# How a nanobody meets an acidic helix

Begin with one side chain on the target: a glutamate on a helix, negatively charged and facing the binder. What should a binder offer it, and what should surround that contact? Keep both questions in mind as we work through the trials.

The target is an antibiotic biosynthesis monooxygenase, or possibly one domain of it. The binder is a nanobody, a single antibody domain that reaches its target mainly through three loops, CDR1, CDR2 and CDR3. Residues are numbered sequentially along each chain, not by an antibody scheme. The structures are computed, and so is every verdict on whether a mutation strengthens, weakens or preserves binding; nothing here was measured.

Target sequence: MGFVIVYRWEIRPGKESQFRQSWEALSQQYCQLYGAEAARLHRGEEQVWMAWTAWPSREQYFLAMERGVPDPEIVEAMDAAVSRRLEPEFLVLEATVE

Starting nanobody: DVQLVESGGGSVQAGGSLRLSCAASGKISSSYVLGWFRQAPGKEREGVAAGFRFNGFTYYADSVKGRFTVSLDNAENTVYLQMNSLKPEDTALYYCAAGKSTGIPISSPEAYEYWGQGTQVTVSS

The two are predicted to dock like this:
Amino acid sequence: MGFVIVYRWEIRPGKESQFRQSWEALSQQYCQLYGAEAARLHRGEEQVWMAWTAWPSREQYFLAMERGVPDPEIVEAMDAAVSRRLEPEFLVLEATVE
Amino acid sequence: DVQLVESGGGSVQAGGSLRLSCAASGKISSSYVLGWFRQAPGKEREGVAAGFRFNGFTYYADSVKGRFTVSLDNAENTVYLQMNSLKPEDTALYYCAAGKSTGIPISSPEAYEYWGQGTQVTVSS
Repeated sequence: MGFVIVYRWEIRPGKESQFRQSWEALSQQYCQLYGAEAARLHRGEEQVWMAWTAWPSREQYFLAMERGVPDPEIVEAMDAAVSRRLEPEFLVLEATVE
Repeated sequence: DVQLVESGGGSVQAGGSLRLSCAASGKISSSYVLGWFRQAPGKEREGVAAGFRFNGFTYYADSVKGRFTVSLDNAENTVYLQMNSLKPEDTALYYCAAGKSTGIPISSPEAYEYWGQGTQVTVSS
């Protein structure tokens, strides 16, 4: 979990279930097939949703993305639920308190 | 179907800049990767830069990192390649490409279904 990407989206009203289901399916594929370590989705108060996606390293994330999408239909279903994508943030682990 | 048309090529001296545009006709699915390739005379076509529409991921070949920037304008169905600090070895025919990448590296031409005709970039020393 040394490398984290934070994604944010505005979700089309009425498409929240479609977004969540598609996001879950895509994230599962990234974990199972491409080496992602964890993914968490949070619903914000004003139709802005956020996900934390964790990878072993920046290099592993870039190698995974270079392999292309695992399932184009899932990506299309997820995108159809989105009204706007915000810029992702790339984070490197600096400290841990457990 | 998708048709891709490149523009913005030309001649420039080393150290200069050019901005390439690729206009797409037809609907490009959000699952598509959009990319730029180049081919110099006598060389194989090589990946330069690419991006996904759905998550904003961008890829750059090592030879262009820090000098080239790919950007996507979903509203105008257009992909741009900003090329700065150009070198003579950047001289090539530049192609825009789009495709559904499914397990094939996005740096590989095989990942792409649609191709433009190319626009020439010439960098003189």

Our glutamate is the target's E76. In the starting model, the binder's S29 and S31, both in CDR1, hydrogen-bond to it. In CDR2, the binder's F52, F54 and F57 lie against a largely nonpolar stretch of the target that includes V69, V75, F62 and M65. CDR3 runs alongside the target's E66, R67 and V69, joined to them by backbone hydrogen bonds. Each mutation below is made on the current lead, which at first is this starting design.

## Three loops around the helix

What if the small serine at CDR1 position 31 becomes an acid, S31→D? The mutation is predicted to be severely damaging, and the current lead stands. S31 rests against the target's P72, V75 and E76 and hydrogen-bonds to E76. For D31 the model settles on no reliable placement, so its new contacts cannot be read. A likely reason is charge: aspartate brings a second negative group up to a glutamate.

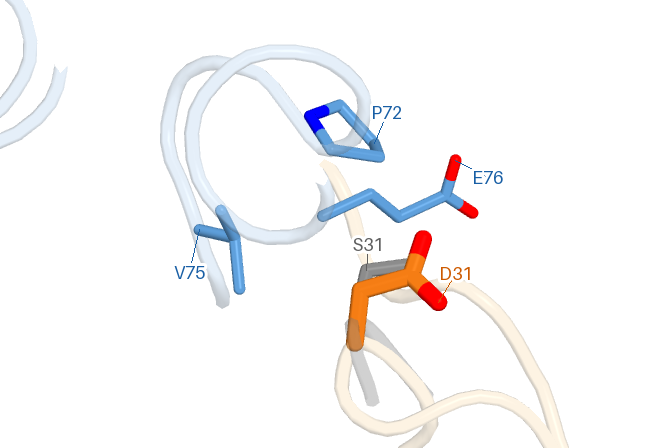
Close-up of S31→D with the target's P72, V75 and E76; the old side chain is gray, the new one orange and the target's residues blue. Throughout, dashed lines are the polar contacts of just the one model drawn; the text goes by what most predictions agree on, which may be fewer bonds.

Now to CDR2. What does trimming an amide to a hydroxyl do, in N55→S? This one is predicted to be advantageous, and S55 is carried forward. The contacts do not make the reason obvious. N55 only grazes the target's Y7, M65, R85 and P88, and S55 grazes R85 alone. Elsewhere, F54 gains D79, F57 gains E66, and the S101 side chain now hydrogen-bonds to the backbone of V69. In exchange, F52 and F54 both leave V69, and F57 leaves Y61.

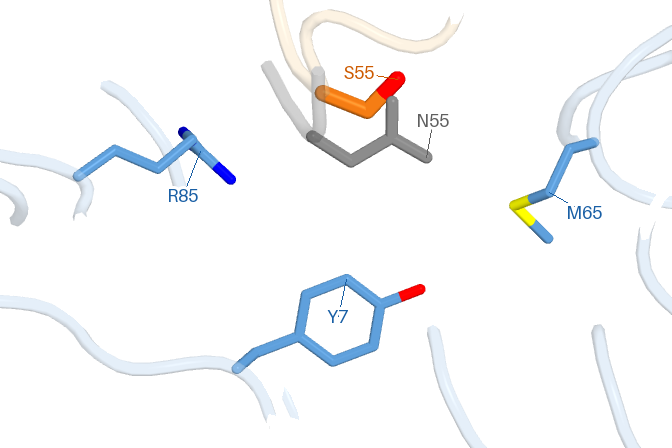
Close-up of N55→S with the target's Y7, M65 and R85.

In CDR3, can a proline stand in for threonine, T102→P? It is predicted to be severely damaging, so T102 stays. That threonine makes only light contact with the target's V69 and P70, and the model finds no dependable position for P102. The loss therefore seems larger than the old side chain's contacts would suggest. Proline's rigid ring may disturb the shape of the loop, whose neighboring residues hydrogen-bond to the target.

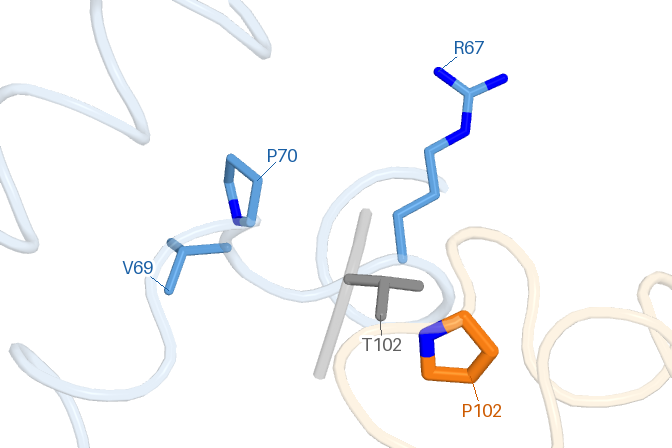
Close-up of T102→P, the variant laid onto the earlier design's pose, with the target's R67, V69 and P70.

Back in CDR2, is any greasy side chain enough at position 57? Try F57→L. The mutation is predicted to be severely damaging, and the current lead keeps its phenylalanine. F57 packs against the target's F62, M65 and E66, while L57 has no placement the model can trust. Leucine is nonpolar too, but shorter, so it may not reach far enough to fill the same space.

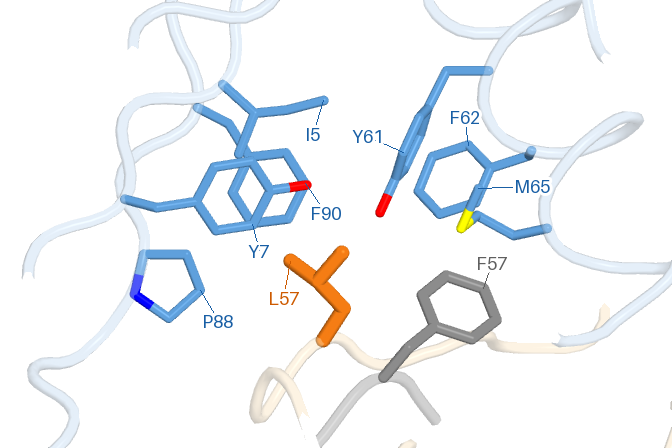
Close-up of F57→L with the target's I5, Y7, Y61, F62, M65, P88 and F90.

Suppose position 31 keeps a hydroxyl but gains a large aromatic ring, S31→Y. What then? Again the prediction is severely damaging, and S31 remains. The serine still sits against the target's P72, V75 and E76, with its hydrogen bond to E76. Y31 cannot be placed with confidence. Charge cannot be the objection this time; size is the plainer suspect, since tyrosine is far bulkier than serine.

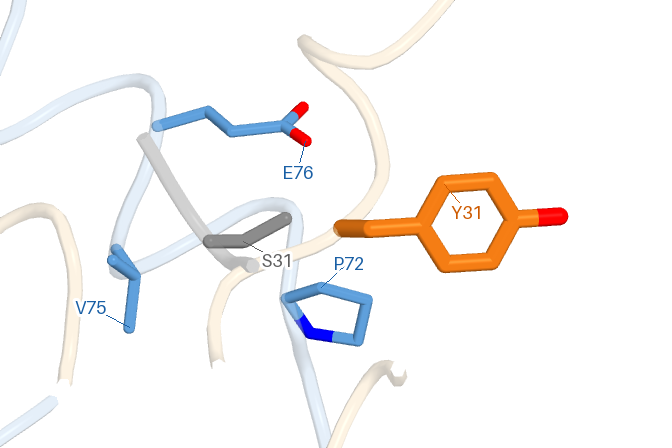
Close-up of S31→Y, the variant laid onto the earlier design's pose, with the target's P72, V75 and E76.

## CDR3 along the acidic edge

The target's helix is rich in acids, so would an arginine at position 101 find a partner? S101→R is predicted to be severely damaging and is not kept. The S101 side chain hydrogen-bonds to the backbone of the target's V69, whereas R101 holds no lasting contact with the target at all. Around it, F57 exchanges E66 for Y61, T102 gains P72, and P105 loses both E66 and R67. Serine's small polar group probably suits this spot better than a long charged chain.

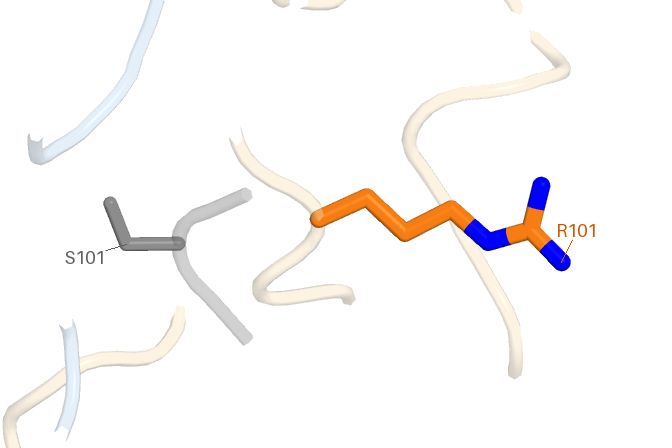
Close-up of S101→R, the old binder laid onto the new pose, with no target residue close enough to be drawn.

One position earlier sits a lysine. Does it matter which positive side chain is there? With K100→R the mutation is predicted to be advantageous, and R100 joins the current lead. K100 packs against the target's P72. R100 does the same and adds salt bridges to E73 and E76, the glutamate we began with. Both side chains are positive, so charge alone does not separate them; arginine's broader charged group may be better able to engage the two acids.

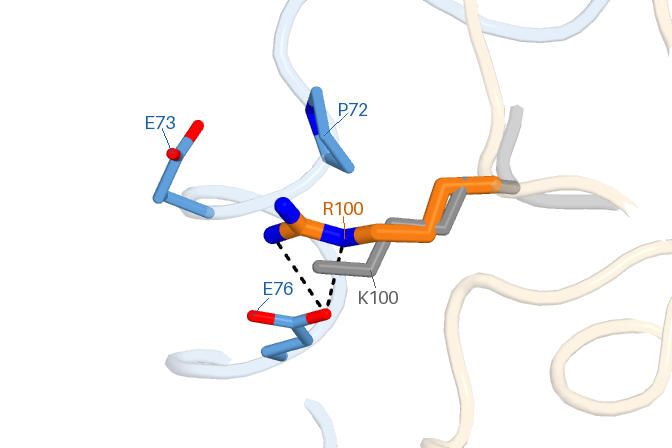
Close-up of K100→R with the target's P72, E73 and E76.

Further along CDR3, what does a large aromatic do in place of isoleucine, I106→W? It is predicted to be advantageous, and W106 is carried forward. Yet its own list of contacts does not change: before and after, the residue packs against the target's E66 and shares a backbone-to-backbone hydrogen bond with it. The differences lie in CDR2 and CDR1. F54 gains L26 and V69 but loses D79, F57 exchanges E66 for Y61, and S31 leaves V75. Tryptophan's larger surface may help, but the contacts do not prove it.

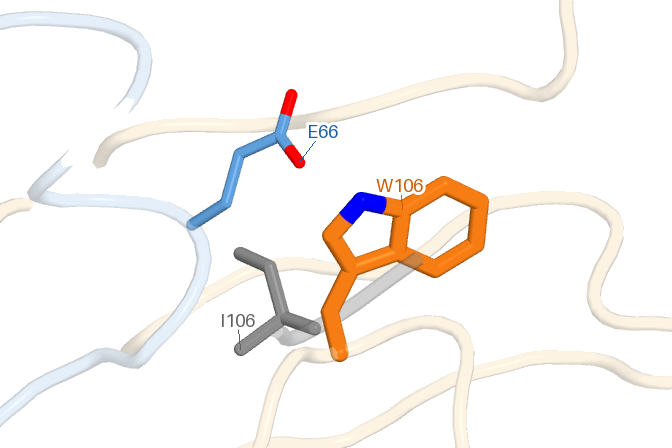
Close-up of I106→W with the target's E66.

## CDR2 and CDR1 revisited

Does position 52 need its aromatic ring, or will F52→L do? The mutation is predicted to be severely damaging, and F52 stays. The phenylalanine lies across the target's E66, R67 and G68; L52 packs on V69 instead. The disturbance spreads, as F54 loses V69, while Y59 loses its packing on F62 and its side chain's hydrogen bond to the F62 backbone. Leucine is smaller and lacks the flat ring, which probably leaves it covering less of this surface.

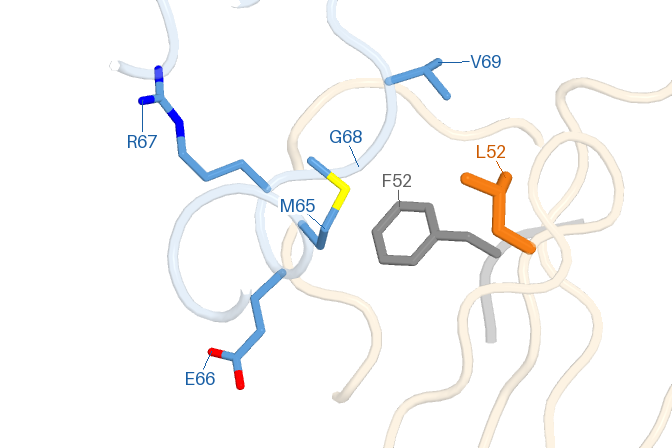
Close-up of F52→L with the target's M65, E66, R67, G68 and V69.

And the tyrosine at position 59: could an acid replace it, Y59→D? The prediction is severely damaging, so the current lead is unchanged. The Y59 side chain hydrogen-bonds to the backbone of the target's F62 and E66, and it packs against F62, M65 and E66. D59 gets no trustworthy placement. Aspartate gives up the large ring and sets a negative charge near the acidic E66, a poor exchange on both counts.

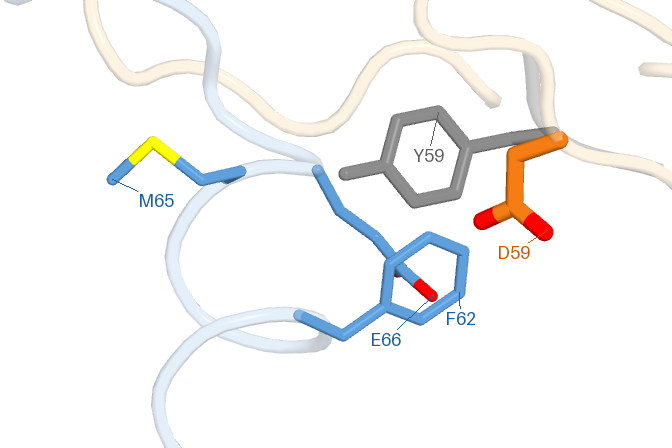
Close-up of Y59→D, the variant laid onto the earlier design's pose, with the target's F62, M65 and E66.

Position 31 has now been offered a charge and a ring. What about a long, flexible, nonpolar chain, S31→M? This too is predicted to be severely damaging, and the serine is retained. In the current lead, S31 packs against the target's P72 and E76 and hydrogen-bonds to E76. M31 has no pose worth reading. Methionine is much larger than serine and cannot replace its hydroxyl, so both size and polarity may count against it.

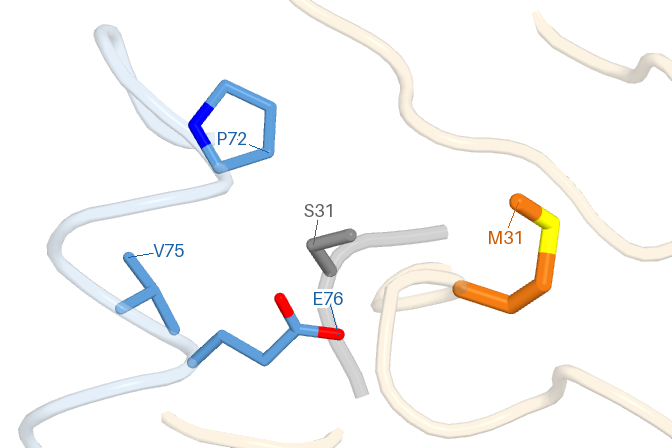
Close-up of S31→M with the target's P72, V75 and E76.

## CDR3 and the aromatic patch

What can be gained at a position that has no steady contact with the target? S107→Y is predicted to be advantageous, and Y107 enters the current lead. The new contact is slim: the tyrosine just grazes the target's E66. Meanwhile, the Y59 side chain loses its hydrogen bond to the E66 backbone. On contacts alone this looks close to an even trade, so the source of the predicted gain remains unexplained.

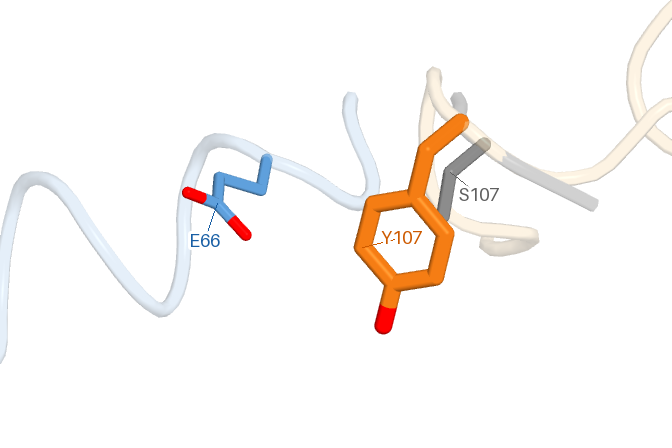
Close-up of S107→Y with the target's E66.

How much can one proline matter? Cut it back with P105→A. The mutation is predicted to be severely damaging, and P105 is kept. The proline packs on the target's R67, while A105 cannot be positioned reliably. Alanine is smaller and less rigid, so it may both cover less of R67 and hold the loop less firmly.

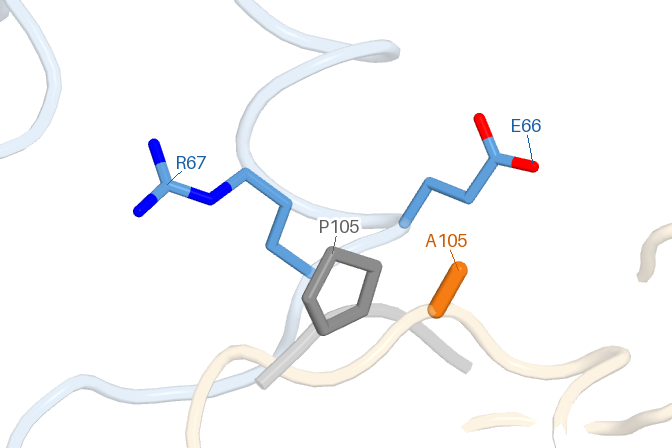
Close-up of P105→A with the target's E66 and R67.

Leucine has been tried at position 57. Would methionine behave the same way, F57→M? No: this mutation is predicted to be tolerated, about level with the current lead, which therefore keeps F57. The phenylalanine packs against the target's Y61, F62, M65 and F90. M57 holds on to only Y61 and F62, though the Y59 side chain regains its hydrogen bond to the E66 backbone. Methionine is longer than leucine, which suggests that reach matters here more than aromaticity.

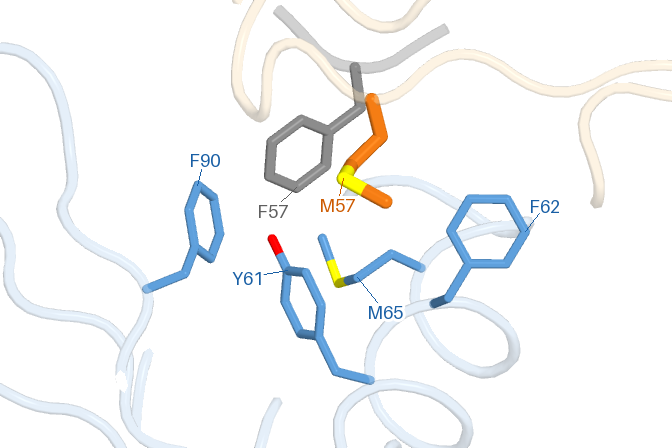
Close-up of F57→M with the target's Y61, F62, M65 and F90.

Is the positive charge at position 100 essential, or would an aromatic ring serve, R100→Y? The mutation is predicted to be severely damaging, and R100 stays. Both side chains pack on the target's P72, but tyrosine has no charge with which to keep the salt bridge to E76. S31 also loses its hydrogen bond to E76 and its packing there, turning to V75, and F52 leaves G68. T102 gains side-chain hydrogen bonds to the backbone of V69 and P70, evidently without making up the difference. The missing charge is the likeliest reason.

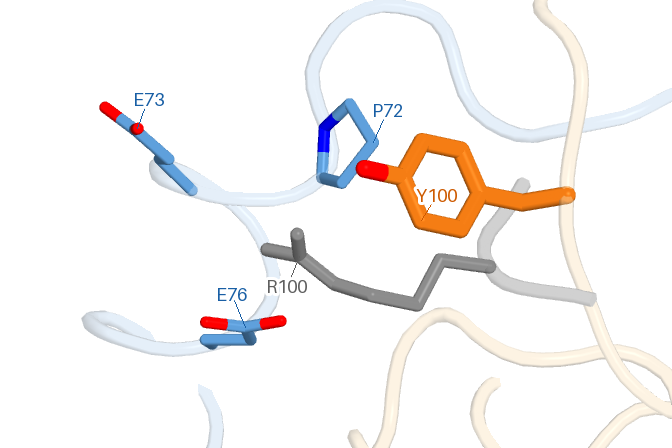
Close-up of R100→Y with the target's P72, E73 and E76.

Can a compact nonpolar side chain do the work of phenylalanine at position 54, in F54→V? It is predicted to be severely damaging, and F54 remains. The ring packs against the target's L26, V69, V75 and M78; V54 keeps only V75. The backbone hydrogen bond from this position to R85 survives, so what disappears is side-chain packing. Valine is probably just too small to fill the space.

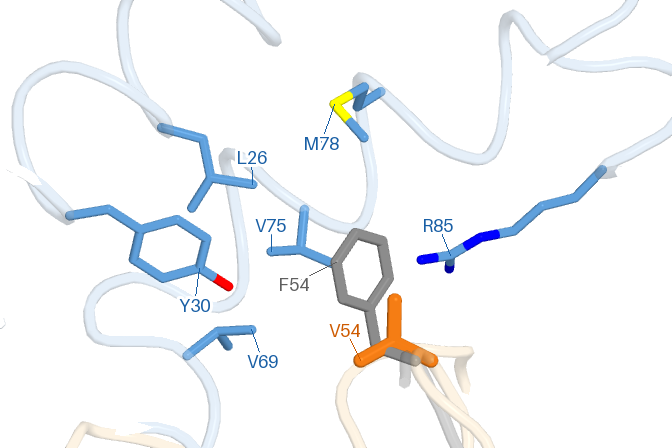
Close-up of F54→V with the target's L26, Y30, V69, V75, M78 and R85.

What of a very modest change, one nonpolar side chain for another of the same size, I104→L? The mutation is predicted to be damaging, clearly though not severely, and I104 is kept. Before and after, the residue makes the same light contact with the target's E66 and R67. These contacts offer no explanation; the two side chains differ only in where they branch.

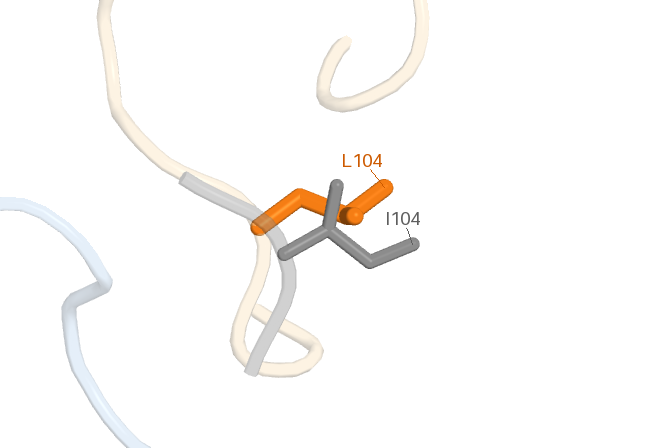
Close-up of I104→L, with no target residue close enough to be drawn.

## The whole interface

Where does this leave us? The best design is the current lead carrying N55→S, K100→R, I106→W and S107→Y. Its predicted binding is far better than that of the starting nanobody, and its modelled interface is a confident one.

Best design: DVQLVESGGGSVQAGGSLRLSCAASGKISSSYVLGWFRQAPGKEREGVAAGFRFSGFTYYADSVKGRFTVSLDNAENTVYLQMNSLKPEDTALYYCAAGRSTGIPWYSPEAYEYWGQGTQVTVSS

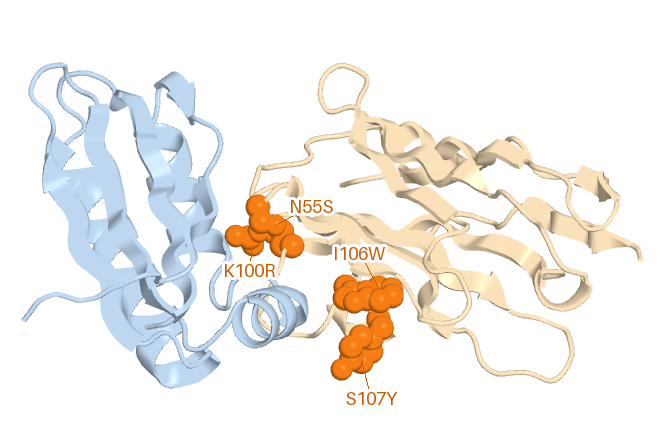
The whole final complex, with the target pale blue, the binder pale orange and the side chains that differ from the start shown as orange spheres.

So what does this target want from a binder? Return to E76. The predictions favor surrounding it with small hydroxyls from CDR1 and a positive charge from CDR3. At position 31, keep serine: an acid, a large ring and a long nonpolar chain are all predicted to fail badly. At position 100, arginine is favored over lysine, and losing the charge is costly.

For the nonpolar patch, the predictions favor large side chains from CDR2. Keep phenylalanine at 52 and 54, where the smaller leucine and valine fall short. Position 57 wants length, and accepts phenylalanine or methionine but not leucine. Position 59 favors tyrosine and should not carry an acid beside E66.

Along CDR3, the predictions favor a small polar serine at 101, threonine rather than proline at 102, isoleucine at 104, proline at 105 and tryptophan at 106. Serine at 55 and tyrosine at 107 are favored too, but their contacts do not say why, so treat them as observations and not as rules. Above all, avoid adding negative charge next to this acidic helix, and avoid shrinking the side chains that cover its nonpolar neighbors.